Scientist: The target is a NIL domain-containing protein from Cyanophyceae: MSSDTATTELRIRLCIPEPRRNEPIIYTLITEYQLQVNIAAATMGANGIGEGWFDLSLAGPSERIEEAIAYLRTNGLEVWTESEPTDW

The starting nanobody, numbered sequentially along its chain, is: QVQLVESGGGLVQPGGRLRLSCAASGFTSSPYLMQWYRQSPGTERELVAAIIIGNGKTDYGDSVKGRFTISRDNAKTTVYLEMNSLKPEDTATYYCSALHNLRFYWGRGTQVTVSS

The two are predicted to dock like this:
């Protein structure tokens, strides 16, 4: 309870492979992780062939955002923040 | 300064075993999530394994499930990748990654080559 009072926003890019497109992934981010999710952009292949790329804005407590990212990564989904991490 | 350092790569025969290590240093607190990725020439990076540092929950890429195990040491932010039943298709540069304060950090990679 004590660690989720601060609210922040993080932009991510999420790849949903063709076999997984019927899974309620964005719904899970909203309902299980209690995040506000905005879809800023989406790119899908013609007739739904191939992977879909989604630019999402996640808003909520930082701990919830990290939990959501871990959910995506531990469920085999490709997640990227703004750019490749070249800032180390 | 933040650093992720991989070690333990090398040349091994098919069916062999290797253990990779990733030492994290310079973080103000433990990273939330640590991962192993791999990349072969001409391909995109592929998720191999992930672990949530706080609770030890893990996940694996489909191609390595049942053969590879990710774990962490109890004291610090070191993660391991135990690789068993290695195949030529596991040949790749293996990279460690960490999520900390909403940022992803990457190591320089360690080479694993599976060949007779």
């Amino acid at each position: 309870m004590s660690s989720d009072t601060a609210t922040t926003e993080l932009r991510i890019r999420l790849c949903i492979p063709e076999p997984r497109r019927n899974e309620p992934i964005i719904y899970t981010l909203i309902t299980e992780y209690q995040l506000q999710v905005n879809i800023a952009a989406a790119t899908m292949g013609a007739n739904g062939i191939g992977e879909g790329w989604f630019d999402l804005s996640l808003a909520g407590p930082s701990e919830r955002i990290e939990e959501a990212i871990a959910y995506l990564r531990t469920n085999g989904l490709e997640v990227w923040t703004e750019s490749e991490p070249t800032d180390w | 300064q933040v650093q992720l350092v991989e070690s333990g790569g090398g040349l091994v025969q098919p069916g062999g075993r290797l253990r990779l290590s990733c030492a994290a240093s310079g973080f103000t607190s433990s990273p939330y999530l640590m991962q192993w990725y791999r990349q072969s020439p001409g391909t995109e990076r592929e998720l191999v394994a992930a672990i949530i540092i706080g609770n030890g929950k893990t996940d694996y890429g489909d191609s390595v499930k049942g053969r590879f195990t990710i774990s962490r040491d109890n004291a610090k932010t070191t993660v391991y990748l135990e690789m068993n039943s290695l195949k030529p298709e596991d040949t790749a540069t293996y990279y460690c990654s960490a999520l900390h304060n909403l940022r992803f950090y990457w190591g320089r990679g360690t080479q694993v080559t599976v060949s007779s």

Colleague: All structures and effects on binding here are computational predictions, not measurements.

Scientist: What does Y32K do in the nanobody's CDR1?

Colleague: It is predicted to be helpful and becomes the working design. The tyrosine lies against E66, E67 and A70 on a target helix. Lysine gives up A70 but stays against both glutamates and forms salt bridges with E63 and E67. A positive charge on a flexible chain probably suits this acidic patch better than a neutral ring.

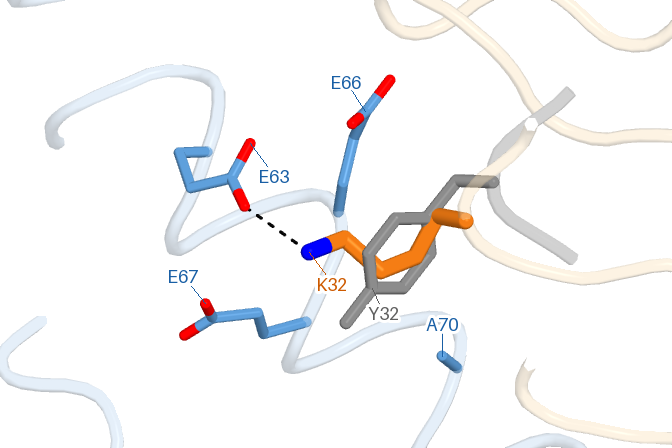
Close-up of Y32K with target E63, E66, E67 and A70, showing the old side chain in gray, the new one in orange and target residues in blue. Here and below, any dashes link polar atoms that lie close in one sampled model; the text follows the consensus of the predictions, so the two can differ.

Scientist: And L102F in CDR3?

Colleague: That mutant ranks far lower. The leucine nestles against target T8, S62, I65 and E66, while its backbone hydrogen bonds to E66 and S83. With phenylalanine, no reliable binding arrangement emerges. The rigid ring may be too bulky for that niche.

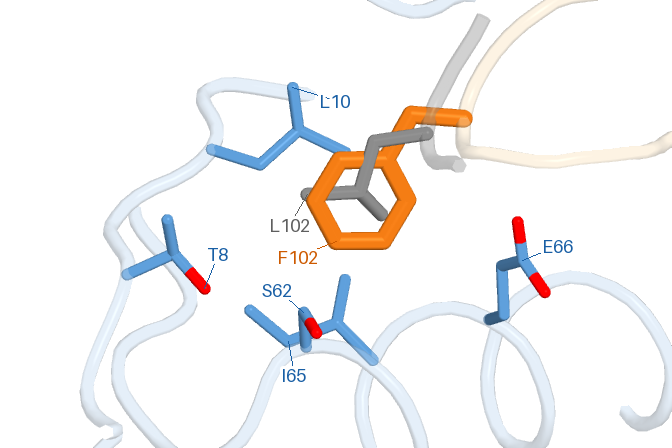
Close-up of L102F with target T8, L10, S62, I65 and E66.

Scientist: Suppose L33F in CDR1 comes with L102I and F104Y in CDR3.

Colleague: Together they are expected to reduce affinity sharply. In the working design, L33 meets target A70 and R73, and F104 rests against I69, R73, T81 and E84. The edits keep broadly similar chemistry but change the shape at each site, including the niche around binder L102. The mutant has no convincing placement, and the blame can't be divided.

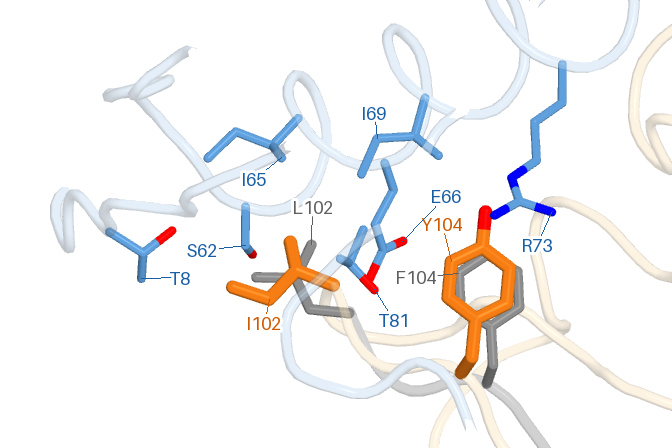
Close-up of L102I and F104Y with target T8, S62, I65, E66, I69, R73 and T81.

Scientist: How does N101Y fare in CDR3?

Colleague: It is predicted to be harmless, with no real gain, so the asparagine stays. Either residue hydrogen bonds to target E66 through its backbone, which may be why the side chain matters little. Binder framework residues R45 and Y95 pick up contacts with target P85 and W88, without evident benefit.

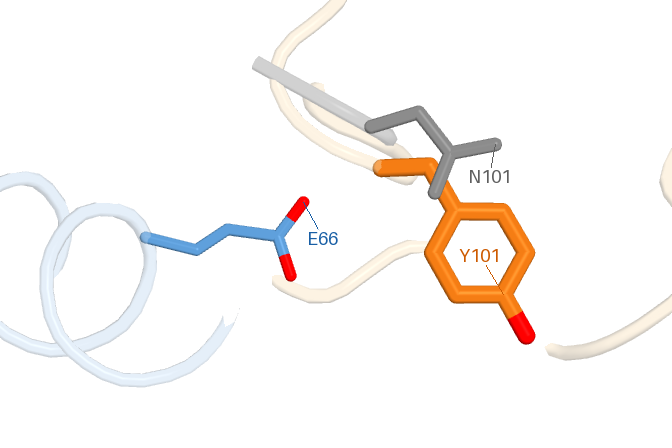
Close-up of N101Y with target E66.

Scientist: What about reversing a CDR3 charge with R103E?

Colleague: The ranking is about the same, and the edit isn't kept. The arginine only grazes target S83, and glutamate finds no lasting partner. Neither charge seems to be doing much at the interface.

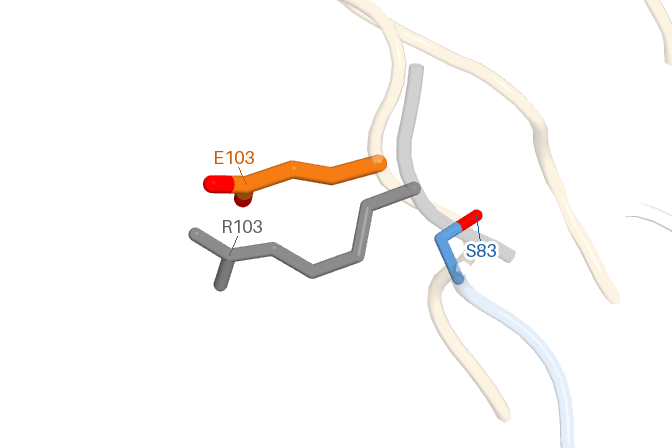
Close-up of R103E with target S83.

Scientist: Take K32I in CDR1, D59N in CDR2 and L99R in CDR3 together.

Colleague: That mutant is predicted to destabilize the complex severely, and its position on the target is uncertain. Isoleucine can't form the lysine's salt bridges. Asparagine removes the charge from D59, which touches target T74 and hydrogen bonds to the G76 backbone. Arginine puts a long, charged chain where L99 meets target E66 and the hydrophobic I69. Any of these could contribute.

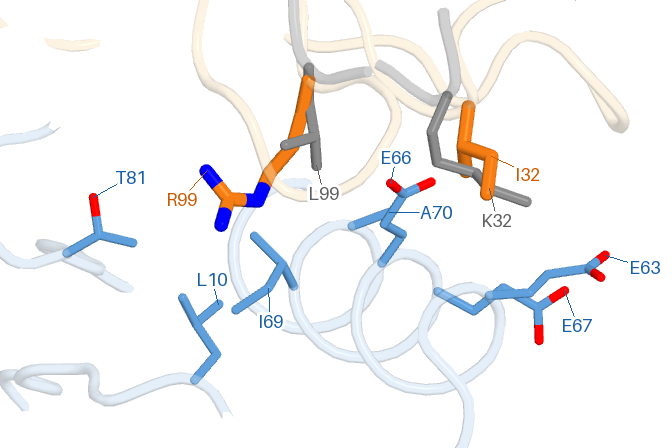
Close-up of L99R and K32I with target L10, E63, E66, E67, I69, A70 and T81.

Scientist: What if the only edit is L99I?

Colleague: It ranks lower. Isoleucine still meets target E66 and I69, and binder Y95 gains a contact with target W88, so the contacts don't explain the drop. Branching nearer the backbone might fit less comfortably against the helix.

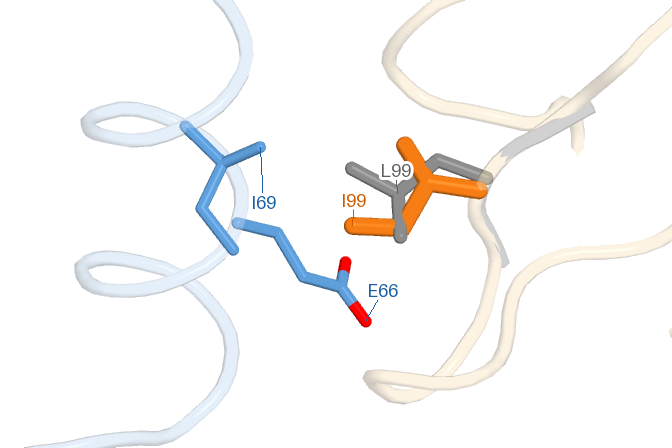
Close-up of L99I with target E66 and I69.

Scientist: And F104L alone?

Colleague: A large loss of affinity is expected. The phenylalanine spans target I69, R73, T81 and E84, whereas the leucine mutant has no dependable docking position. Leucine may cover less of this partly polar surface while offering no polar interaction in exchange.

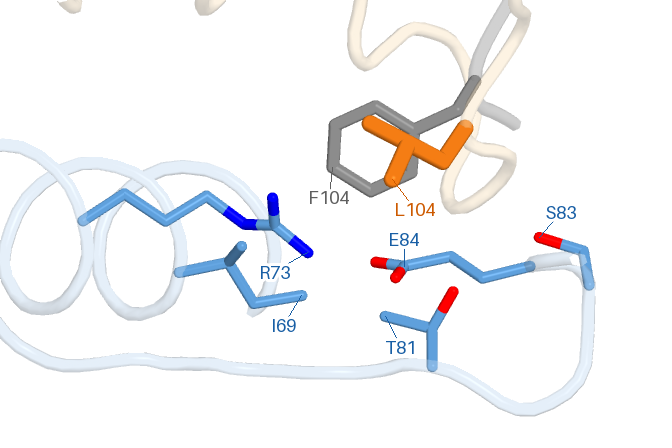
Close-up of F104L with target I69, R73, T81, S83 and E84.

Scientist: What happens when K32R joins L102F and F104L?

Colleague: The combination is predicted to be very harmful, and no clear complex emerges. Arginine keeps the positive charge that faces target E63 and E67, but each CDR3 edit already ranks far lower alone. We learn little about arginine at binder position 32.

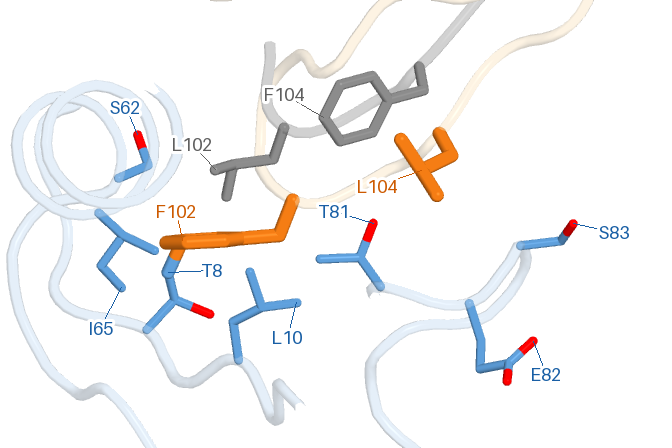
Close-up of L102F and F104L with target T8, L10, S62, I65, T81, E82 and S83.

Scientist: How about L33V, R103L and F104I?

Colleague: This mutant falls far below the working design in rank, with no trustworthy placement. Valine shortens the side chain facing target A70 and R73, and leucine replaces an arginine that hardly reaches the target. Isoleucine at 104 could share leucine's problem there, but nothing isolates it.

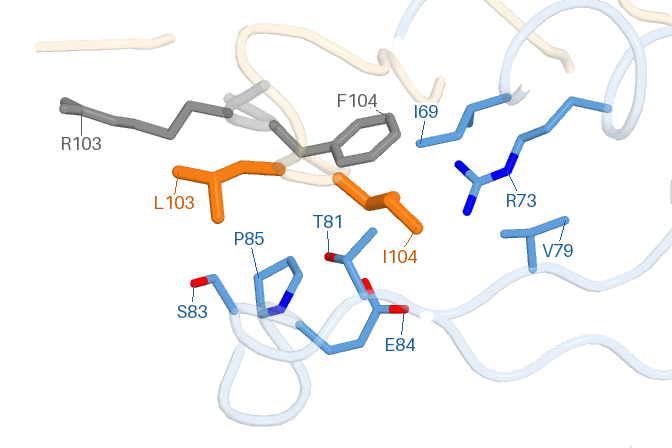
Close-up of F104I and R103L with target I69, R73, V79, T81, S83, E84 and P85.

Scientist: What does A50L do in CDR2?

Colleague: It is predicted to destabilize the complex greatly. The alanine just brushes target R73 and T74, and with leucine the binder has no well-defined position. A light contact needn't mean spare room, and the larger side chain may crowd the helix.

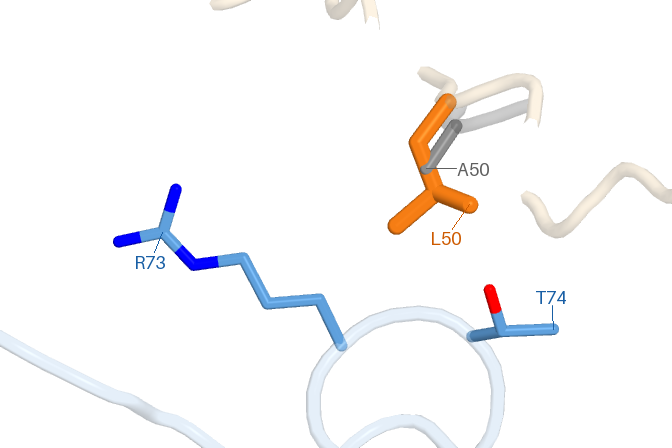
Close-up of A50L with target R73 and T74.

Scientist: And T58V in the same loop?

Colleague: Affinity is expected to stay about the same, so threonine remains. It only skims target T74, and the similarly shaped valine makes no consistent contact. Binder Y95 again gains target W88, to no clear effect. The hydroxyl looks dispensable here.

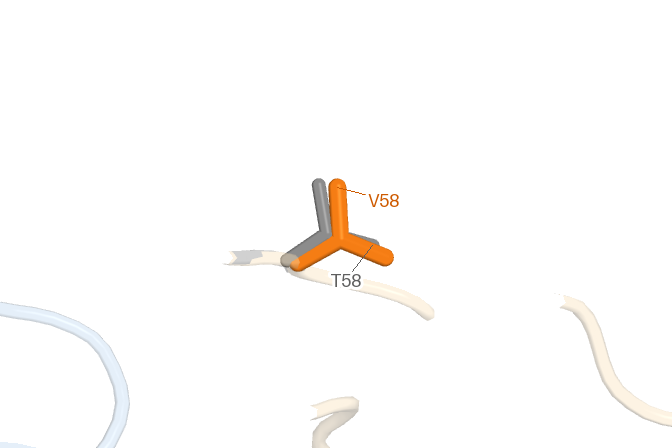
Close-up of T58V, with no target residue near enough to be drawn.

Scientist: What about removing a side chain with N101G?

Colleague: That is predicted to be harmless, though no better, and the working design is unchanged. The backbone hydrogen bond to target E66 survives with glycine as it does with tyrosine, suggesting that this position works through its main chain.

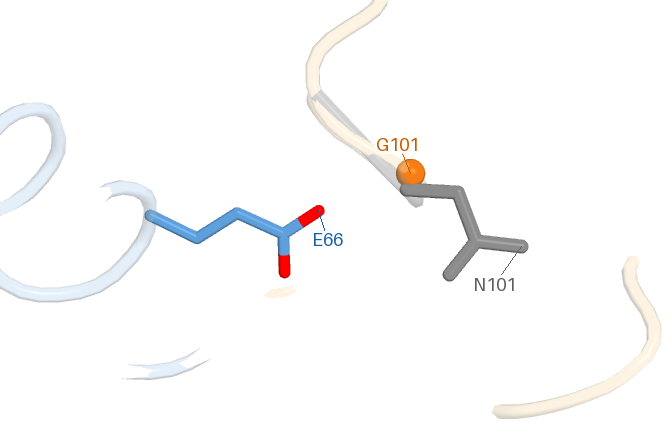
Close-up of N101G with target E66.

Scientist: Now combine D59G, N101G and F104E.

Colleague: This mutant is expected to enhance affinity, and all three edits enter the working design. Glutamate at 104 gives up the ring's contacts with target I69 and E84, stays against T81 and forms a salt bridge with R73. G59 loses the hydrogen bond to target G76 and only grazes T74, while G101 keeps its bond to E66. Binder L47 and A50 also settle against R73.

Scientist: Which edit is responsible?

Colleague: The salt bridge is an appealing explanation, since it answers the target's positive charge. But only N101G appears alone, where it is neutral, so the effects of D59G and F104E can't be separated.

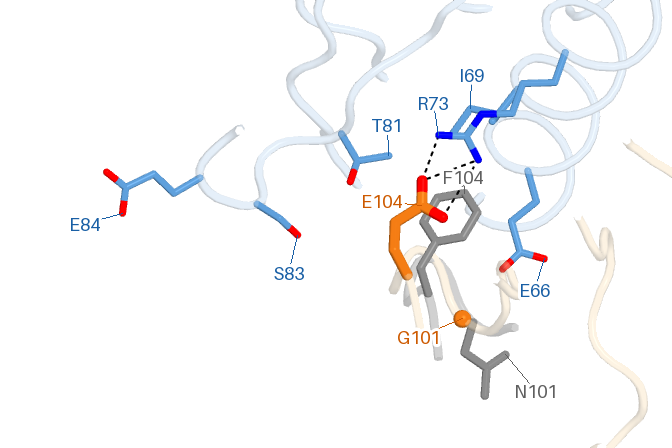
Close-up of F104E and N101G with target E66, I69, R73, T81, S83 and E84.

Scientist: What does L33G do on that background?

Colleague: It ranks higher and is carried forward. The leucine lies against target A70 and R73, while glycine scarcely reaches A70. Binder Q35 loses its hydrogen bond to R73, and E104 loses its packing against T81, though it hydrogen bonds there. Meanwhile, binder K32 gains close contact with target E63, and A50 with T74. Removing bulk may let the neighbors sit better against the helix.

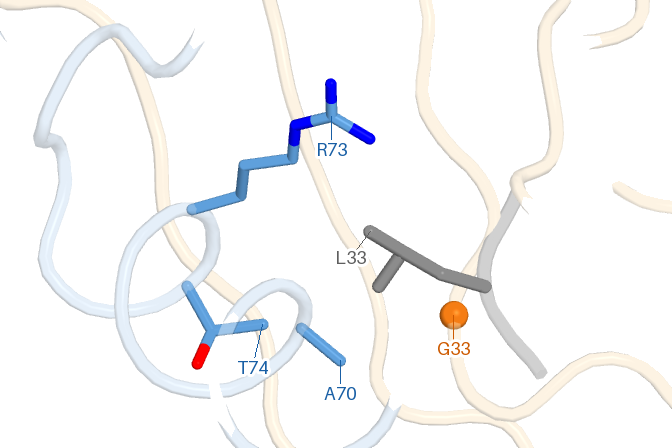
Close-up of L33G with target A70, R73 and T74.

Scientist: And L99P in CDR3?

Colleague: The prediction is that it is strongly harmful. Leucine's close contacts with target E66 and I69 give way to glancing ones with those residues and R73. Proline has less reach and restricts the backbone, so it may both leave a gap and distort the loop.

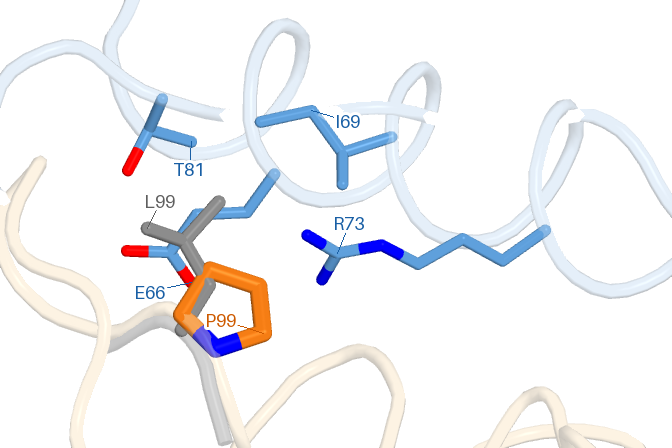
Close-up of L99P with target E66, I69, R73 and T81.

Scientist: Suppose K57N in CDR2 comes with G59D and E104F.

Colleague: Affinity is expected to fall steeply, and the binder's placement is unresolved. K57 makes only faint contact with target T74 and N75. The other edits restore starting residues, removing E104's salt bridge to target R73 and hydrogen bond to T81. That loss may matter, but D59 and F104 are tolerated in earlier designs, so K57N or the changed surroundings could also contribute.

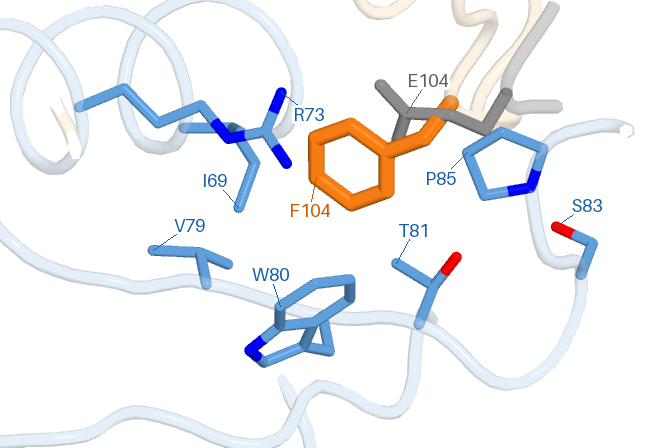
Close-up of E104F with target I69, R73, V79, W80, T81, S83 and P85.

Scientist: How do I52T and G59M in CDR2 fare with E104Y?

Colleague: They rank far lower, despite new contacts. Where I52 lies against target A70 and T74, threonine hydrogen bonds to the A70 backbone and to T74. Binder M59 and K57 also close in on T74. Y104 meets target R73 and T81, but offers R73 a hydrogen bond in place of the salt bridge. In the binder's framework, Y37 loses its hydrogen bond to R73, and both Y37 and R45 lose target W80. Those losses may outweigh the gains, though no single edit can be blamed.

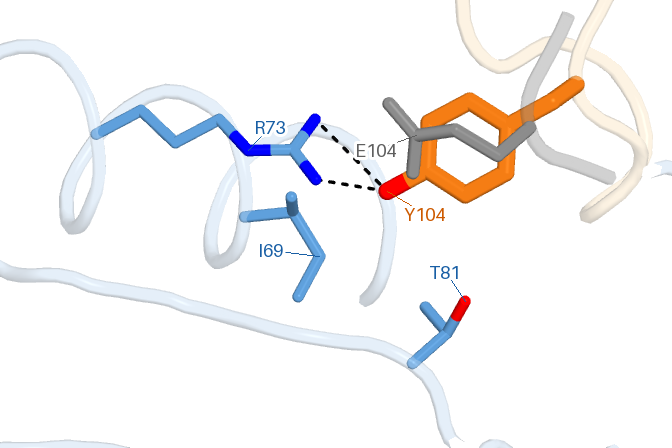
Close-up of E104Y with target I69, R73 and T81.

Scientist: And A50W with G59S and E104L?

Colleague: A major destabilization is predicted, with no credible arrangement of the complex. Tryptophan adds great bulk where A50 sits against target R73 and T74, serine adds a small polar group near T74, and leucine can't form a salt bridge with R73. The edits at 50 and 104 are plausible causes, given A50L and F104L, but remain unseparated.

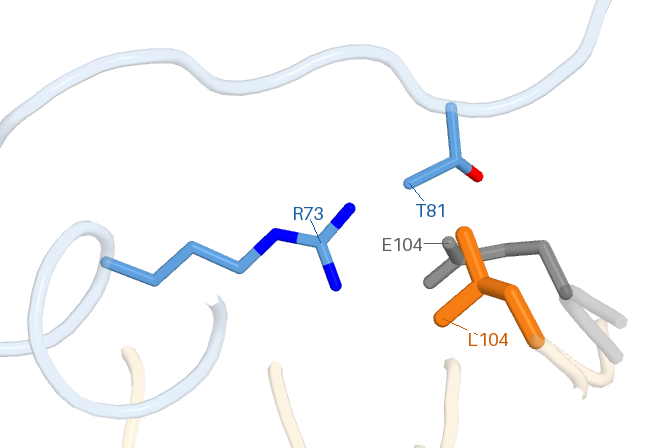
Close-up of E104L with target R73 and T81, with the mutant laid onto the earlier design's pose.

Scientist: Which design is best overall?

Colleague: The one carrying Y32K, L33G, D59G, N101G and F104E. It ranks far higher than the start, and its interface is predicted with moderate confidence.

Its sequence is: QVQLVESGGGLVQPGGRLRLSCAASGFTSSPKGMQWYRQSPGTERELVAAIIIGNGKTGYGDSVKGRFTISRDNAKTTVYLEMNSLKPEDTATYYCSALHGLREYWGRGTQVTVSS

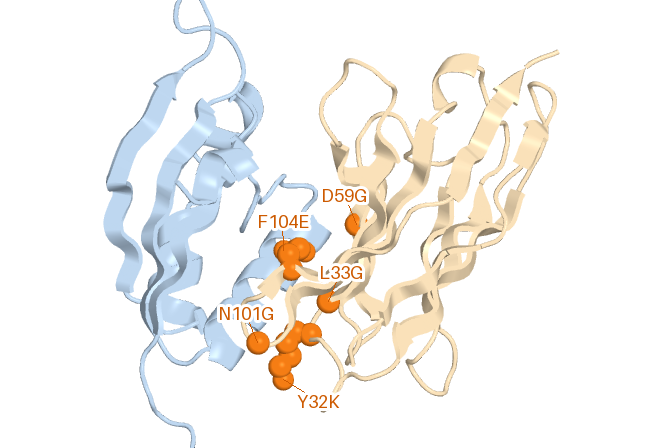
The whole final complex, with the target in pale blue, the binder in pale orange and side chains that differ from the start as orange spheres.

Scientist: So what does this target want from a binder?

Colleague: The predictions favor matching the charges along its helix: lysine at binder position 32 for target E63 and E67, and glutamate at 104 for R73, although that glutamate's benefit is seen only in combination. They favor leucine at 99 against target E66 and I69, and at 102 against T8, S62, I65 and E66, with the backbone of 101 and 102 hydrogen bonding to E66.

Near target A70, R73 and T74, they favor glycine at 33 and alanine at 50, with I52 lying against the helix and G59 retained without proof of its own value. Binder Q35 and Y37 support R73, while Y37, R45 and W106 meet target W80. Binder positions 58, 101 and 103 tolerate the swaps tried. The edits to avoid are added bulk at 50, phenylalanine at 102, isoleucine or proline at 99, and leucine at 104.